# Designing a nanobody against a DUF4440 protein

A tryptophan on a β-strand is the landmark of this site, which also takes in leucines and valines on neighbouring helices and several loops. The target is a DUF4440 domain-containing protein from Actinomycetes, possibly just one domain of it, and the binder is a 125-residue nanobody.

Target sequence: MTAREEVVRHHRVIERWLSGEPGQEFAEFERAHADAFTLTGPDGRTLEREQVMRQVRDLRGAAPGLRIEIRDVRVVAESGPLLVAAYQEWQEGGARRSTVVFRRAGEELRWLHLQETWLNPPA

Starting nanobody: EVQLVESGGGLVQPGGSLRLSCAASGFTLEGYIMAWFRQAPGKEREGVSGILPFLYTAYYADSVKGRFTISSDNAKNTVYLQMNSLRPEDTAVYYCARVATDLRSYENPDGVDYWGKGTLVTVSS

Backbone model:
Amino acid sequence: MTAREEVVRHHRVIERWLSGEPGQEFAEFERAHADAFTLTGPDGRTLEREQVMRQVRDLRGAAPGLRIEIRDVRVVAESGPLLVAAYQEWQEGGARRSTVVFRRAGEELRWLHLQETWLNPPA
Amino acid sequence: EVQLVESGGGLVQPGGSLRLSCAASGFTLEGYIMAWFRQAPGKEREGVSGILPFLYTAYYADSVKGRFTISSDNAKNTVYLQMNSLRPEDTAVYYCARVATDLRSYENPDGVDYWGKGTLVTVSS
């Protein structure tokens, strides 16, 4: 699986879960993340894996009509089990530039760390 | 105890701007949908904008789209409403609100479990 394929696949899972589509399982979102996963959002706050899983689980269907567009996926570096990619995430309310550290797990990429900044910050 | 405290209202001329703030305490923003509502004299409360602070995902009423921006600073537990190109019909008391997680409408006042006290915005020449 390429970095582009995993970034797009993962955001489709998030989109379906948050929009409330029938048949989307939370386990598909959850298992994408390494045990040590952390997320640093555009405000600089870092969340641990358990907090991210709890928050996303509780938000099923909270964003009806949500559409997420992924742009400009680029592999920054690869070394051993690690792959670093950068991309943009676009939504109606704004866009973010993201850097992800993946850890390889067989044929799959596990999200180890995600850091985001605003591409076009809200006013 | 859950509290929502709005600030930043005032008198402004048409075409002007204001930034409203809502400081939340007693809960962590990321677990909830947060919203701004407004109530003009003699009218029902109406939804203005909503945000999912965990994901920074935002929704807007058609009447304010392109002029208003909702945002959050999750580290400060604070939600903002930047209001640009203000019109006299934007005159209202603006309320910060916490929306129950399993209600999918930021436009429905019945889905609000906590209201702020409101801040008055007057747009008048």

Every structure here, like every gain, loss or lack of effect, is a computational estimate rather than a measurement. Numbering is sequential along each chain, not by an antibody scheme. All replacements were in the binder, and each design was built on and compared with the best design so far.

## Design 1: Y56F

Tyr56 in CDR2 rested against the target's Pro42 and Trp118 and hydrogen-bonded to its Asp43. Removing the hydroxyl with Y56F was predicted to be neutral, so tyrosine stayed. Phe56 lost the hydrogen bond but lay against all three residues, suggesting that the ring mattered more than the hydroxyl.

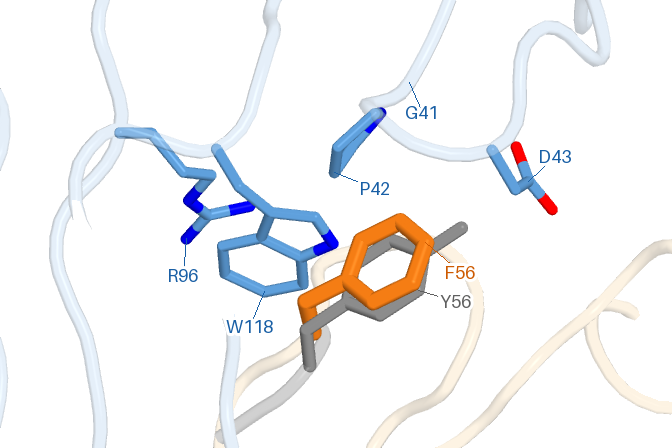
Y56F near the target's Pro42, Asp43 and Trp118, with the old side chain gray, the new one orange and target residues blue. In every panel, a dashed line is a polar contact in that particular model; the text goes by what most predictions agree on, which may be fewer bonds.

## Design 2: I33V and L55F

Ile33 in CDR1 grazed the target's Ala62. Leu55 in CDR2 contacted target Leu18 and made a backbone hydrogen bond to target Arg96. The pair gave a large predicted gain and became the best design so far.

Val33 still only grazed Ala62. Phe55 kept leucine's contacts, reached the target's Ile14, Val56 and Leu59, and added a backbone hydrogen bond to target Gln91. Tyr56 lost its bond to target Asp43. The larger ring probably filled the hydrophobic patch better, although neither replacement was tested alone.

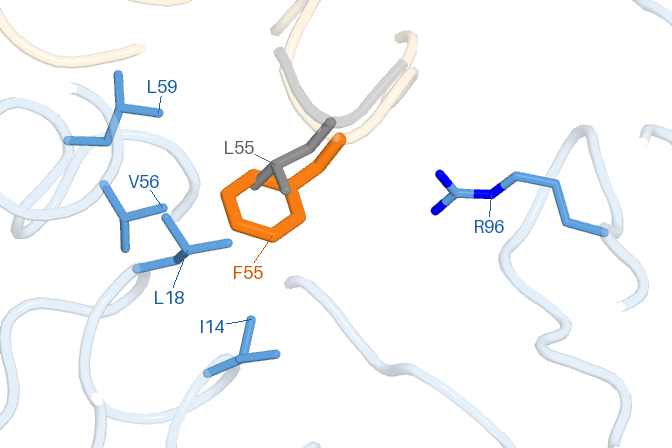
L55F among the target's Ile14, Leu18, Val56, Leu59 and Arg96.

## Design 3: G31S, V99I and L103N

Gly31 in CDR1 brushed the target's Leu59. In CDR3, Val99 had no lasting contact, while Leu103 leaned on target Ala63 and shared a backbone hydrogen bond with target Ala62. The score was about unchanged, and none was kept. Ser31 brushed target Gln55 and Leu59, and neither Ile99 nor Asn103 engaged the target. Leu103's contacts therefore looked dispensable.

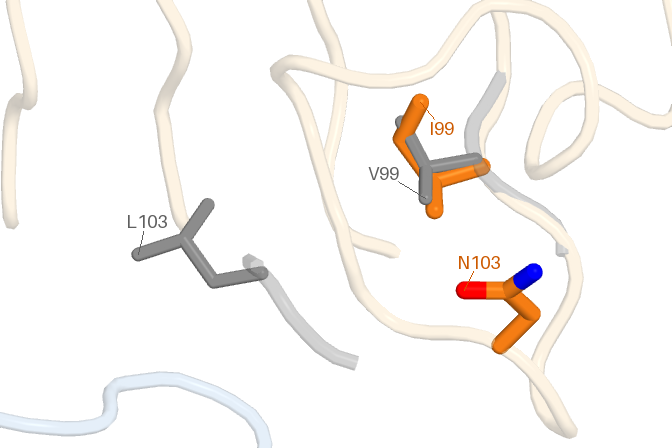
L103N and V99I, with the old binder laid onto the new pose and no target residue close enough to draw.

## Design 4: G31R and L52F

Gly31 lay at the edge of the target's Leu59, and Leu52 in CDR2 nestled against target Leu18, Leu59 and Ala62. This design was far inferior by the score and was dropped. The complex could not be modelled reliably, so its contacts were unknown. Both replacements added bulk, and either might have crowded the interface.

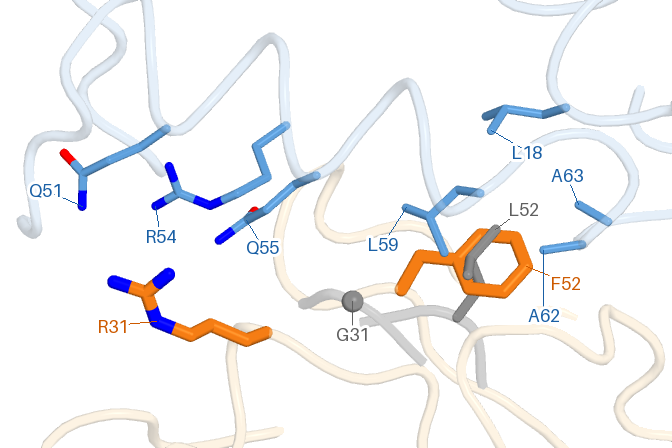
L52F and G31R near the target's Leu18, Gln55, Leu59 and Ala62.

## Design 5: L52F, Y59K and L103G

Leu52 touched the target's Leu18, Leu59 and Ala62, and Tyr59 in CDR2 skimmed target Ala63, Pro64 and Leu66. Leu103 met target Ala62 and Ala63. The combination was predicted to be strongly deleterious and was discarded, again without a trustworthy pose. Sharing L52F with design 4 made that replacement a suspect, though a lysine beside a nonpolar loop or a flexible glycine could also have hurt.

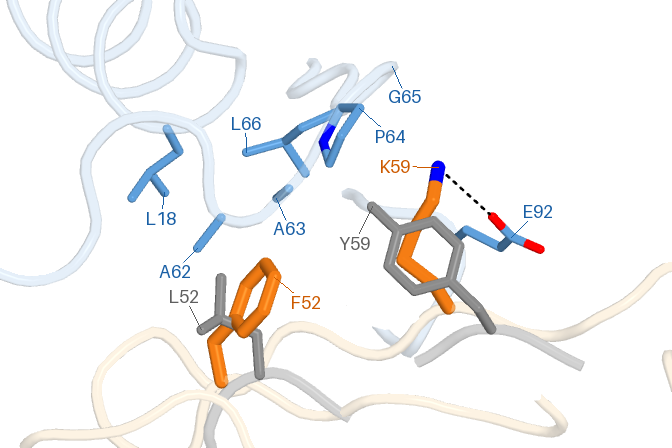
L52F and Y59K near the target's Leu18, Ala62, Pro64 and Leu66.

## Design 6: F55T and L103V

Phe55 spanned the target's Ile14, Leu18, Val56 and Leu59, while Leu103 sat against the target loop at Ala62 and Ala63. These replacements were predicted to weaken binding and were not kept.

Thr55 retained only the Leu18 contact and the backbone bond to target Arg96, and Val103 lost touch with the target. Since design 3 tolerated losing Leu103's contacts, the smaller, more polar residue at 55 was the likelier cause.

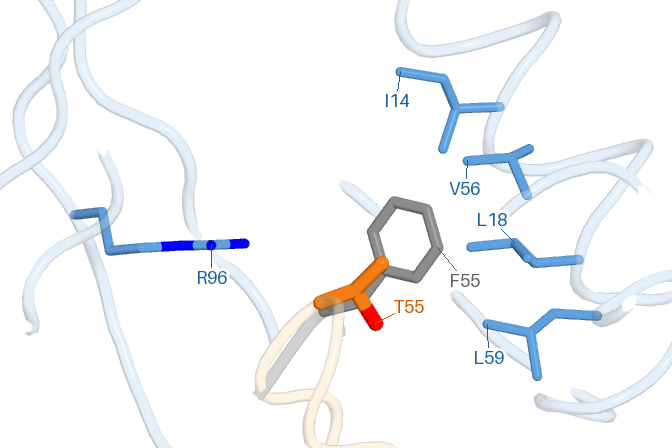
F55T beside the target's Ile14, Leu18, Val56, Leu59 and Arg96.

## Design 7: A58T

Ala58 in CDR2 had no consistent contact with the target. A58T was predicted to be beneficial, making this the best design so far. Thr58 only grazed target Gly93, while Tyr56 gained packing against target Arg96 and framework Gln82 lost it against target Ala123. Threonine favors extended backbones and may have steadied CDR2, but its own contact explained little.

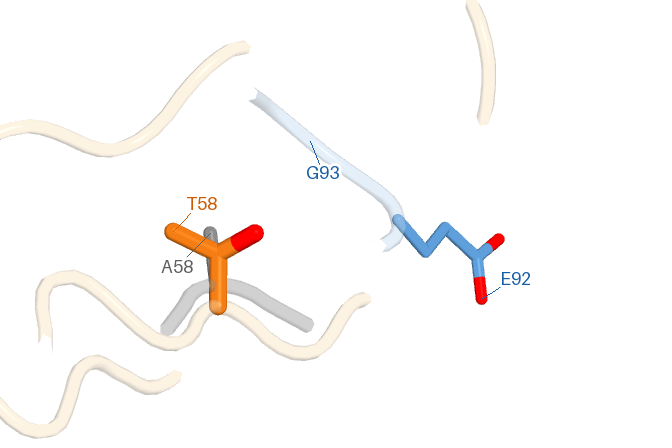
A58T next to the target's Glu92 and Gly93.

## Design 8: G31S, R104F and S105D

Gly31 lightly touched the target's Gln55, Asp58 and Leu59. In CDR3, Arg104 sat near the like charge of target Arg60, and Ser105 made no stable contact. The result was a predicted loss, so the set was dropped.

Phe104 settled on target Ala62 and Pro64, Ser31 made only glancing contacts, and Asp105 stayed clear. Binder Phe54 lost target Leu39, but the contacts offered no clear explanation.

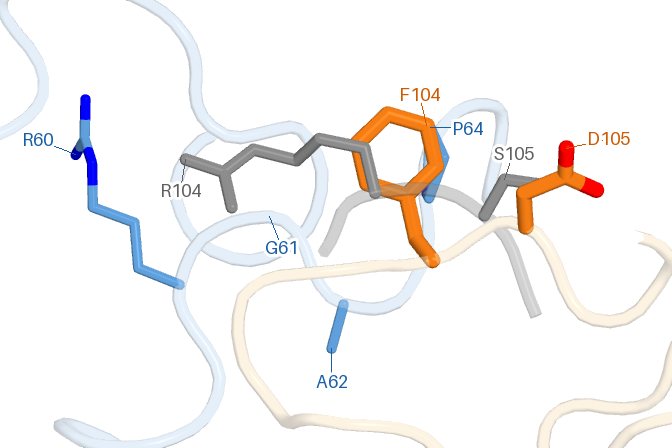
R104F and S105D with the target's Arg60, Gly61, Ala62 and Pro64.

## Design 9: L52F, T57R and R104F

Leu52 lay against the target's Leu18, Leu59 and Ala62, Thr57 in CDR2 hydrogen-bonded to target Gln91, and Arg104 was close to target Arg60. A large predicted loss ruled this design out, and no dependable pose emerged.

L52F had now accompanied three such results, suggesting too little room for a ring there. It was never isolated, however, and Arg57 might also have disrupted the bond to Gln91.

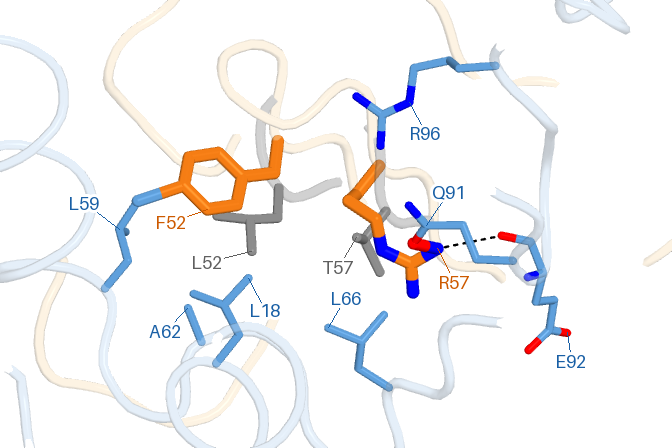
T57R and L52F near the target's Leu18, Leu59, Gln91 and Arg96.

## Design 10: T101K

Thr101 in CDR3 made glancing contact with the target's Asp58 and Arg60. T101K left predicted binding about the same and was not adopted. Lys101 did form a salt bridge with Asp58. Such pairs often only repay the cost of shedding water and ordering a long side chain, which may have happened here.

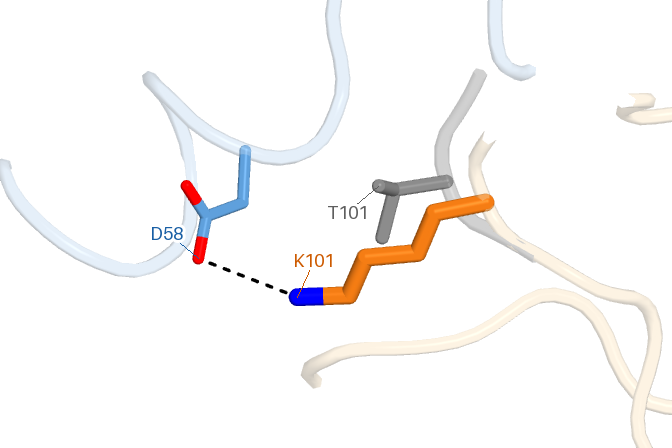
T101K beside the target's Asp58.

## Design 11: D102S, R104F and Y106W

Of these CDR3 residues, Asp102 and Tyr106 had no regular target contact, and Arg104 lay near target Arg60. The design was superior by the score and became the best design so far.

Phe104 covered the target's Leu59, Gly61 and Ala62, while Ser102 and Trp106 stayed off the target. Binder Tyr59 gained a hydrogen bond to the backbone of target Pro64, and Phe55 lost target Leu59. R104F had also been part of the loss in design 8, so charge removal alone was not a sufficient explanation. The accompanying replacements may have positioned the ring differently.

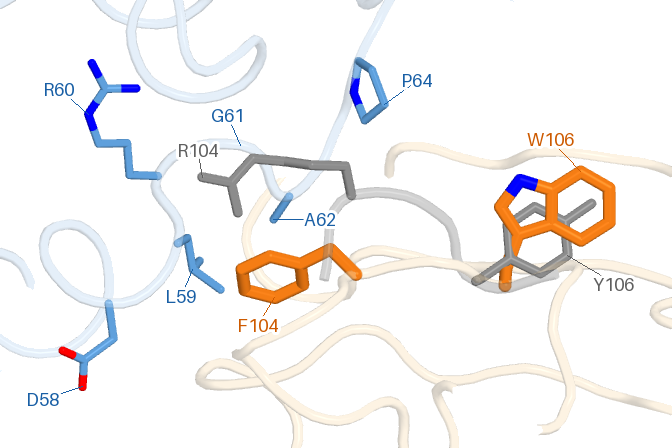
R104F and Y106W with the target's Leu59, Arg60, Gly61 and Ala62.

## Design 12: F54K, F55M and Y56K

In CDR2, Phe54 contacted the target's Leu39, Leu47, Val52, Gln55, Val56 and Leu59. Phe55 met target Ile14, Leu18 and Val56, and Tyr56 met target Pro42, Arg96 and Trp118. Replacing all three was predicted to weaken binding greatly, and the design was rejected. No credible pose was found. Losing three rings and bringing two charges to a largely nonpolar surface probably dismantled the core of the interface.

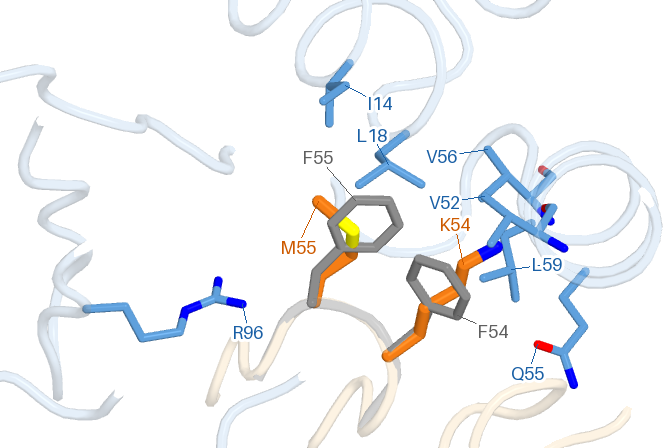
F54K and F55M laid onto the earlier design's pose, near the target's Ile14, Leu18, Val52, Val56 and Leu59.

## Design 13: S105D and D110N

Neither Ser105 nor Asp110 in CDR3 had a persistent target contact. The predicted effect was neutral, and both original residues stayed. Asp105 and Asn110 were equally uninvolved, so moving the negative charge presumably made little difference to the target.

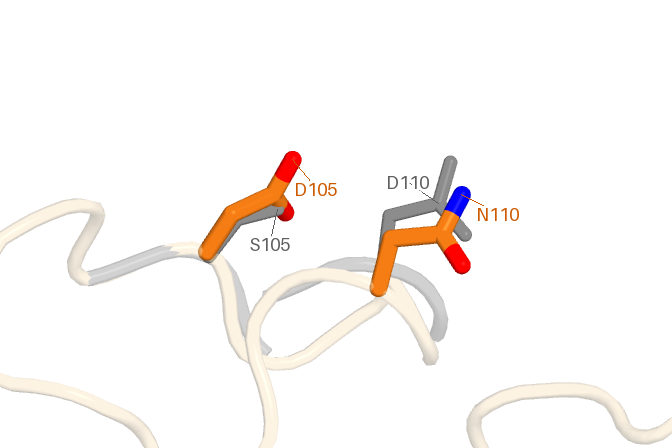
S105D and D110N, with no target residue near enough to draw.

## Design 14: L29I, T101K and G111A

Leu29 in CDR1 and Thr101 and Gly111 in CDR3 all lacked firm contacts in the best design so far. There was no clear predicted gain or loss, and nothing was carried forward. Ile29 and Ala111 stayed off the target, while Lys101 again paired with target Asp58. As in design 10, the salt bridge brought no evident net benefit.

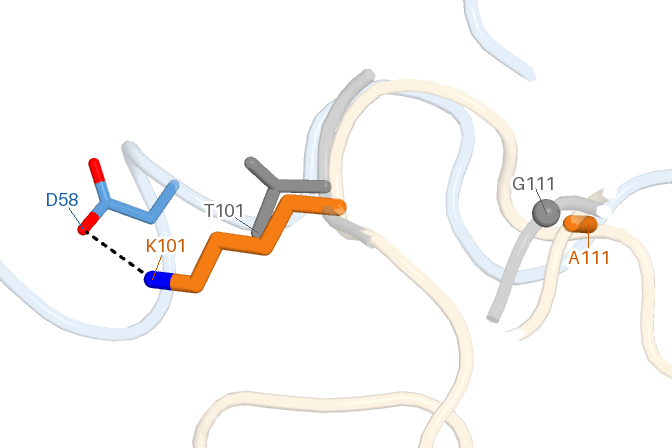
T101K and G111A with the target's Asp58.

## Design 15: G31S

Gly31 just reached the target's Gln55 and Leu59. On its own, G31S was predicted to be neutral, so glycine remained. Ser31 grazed the same two residues, suggesting that this rim position tolerated a small side chain without profiting from it.

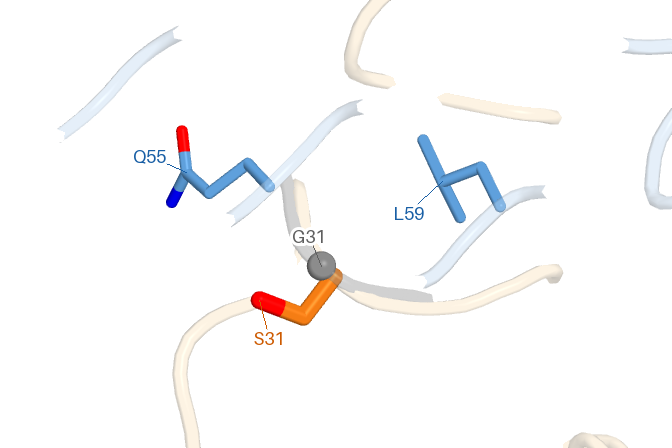
G31S near the target's Gln55 and Leu59.

## What this target wants from a binder

Design 11 was the best overall, carrying I33V, L55F, A58T, D102S, R104F and Y106W. It was far superior to the start by the score, and its interface was modelled with confidence.

Final sequence: EVQLVESGGGLVQPGGSLRLSCAASGFTLEGYVMAWFRQAPGKEREGVSGILPFFYTTYYADSVKGRFTISSDNAKNTVYLQMNSLRPEDTAVYYCARVATSLFSWENPDGVDYWGKGTLVTVSS

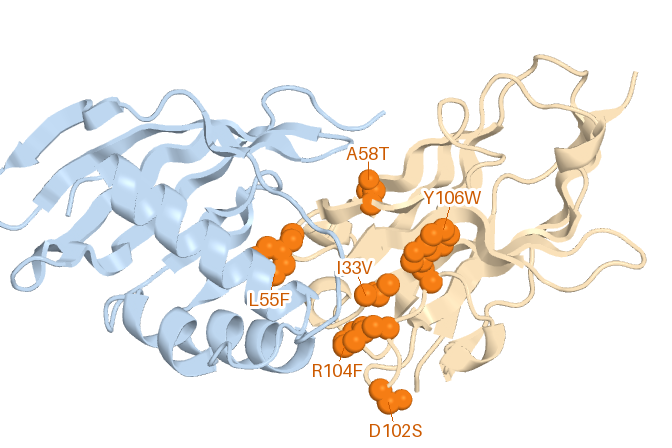
The whole final complex, with the target pale blue, the binder pale orange and side chains that differ from the start as orange spheres.

The predictions favor a hydrophobic, aromatic CDR2. Binder Leu52, Phe54 and Phe55 together covered the target's helical patch around Ile14, Leu18, Val56 and Leu59. Binder position 56 suited a ring, tyrosine or phenylalanine, against target Pro42 and Trp118. Thr57 supplied a hydrogen bond to target Gln91, and threonine was preferred to alanine at binder position 58. In CDR3, Phe104 on the target's Leu59–Ala62 stretch was favored only in company with Ser102 and Trp106.

The predictions argue against enlarging binder Leu52 to phenylalanine, shrinking Phe55 or putting lysines in place of the CDR2 rings, though each was tried only in combination. They offer little reason to pursue serine at binder position 31 or a salt bridge from binder position 101 to target Asp58.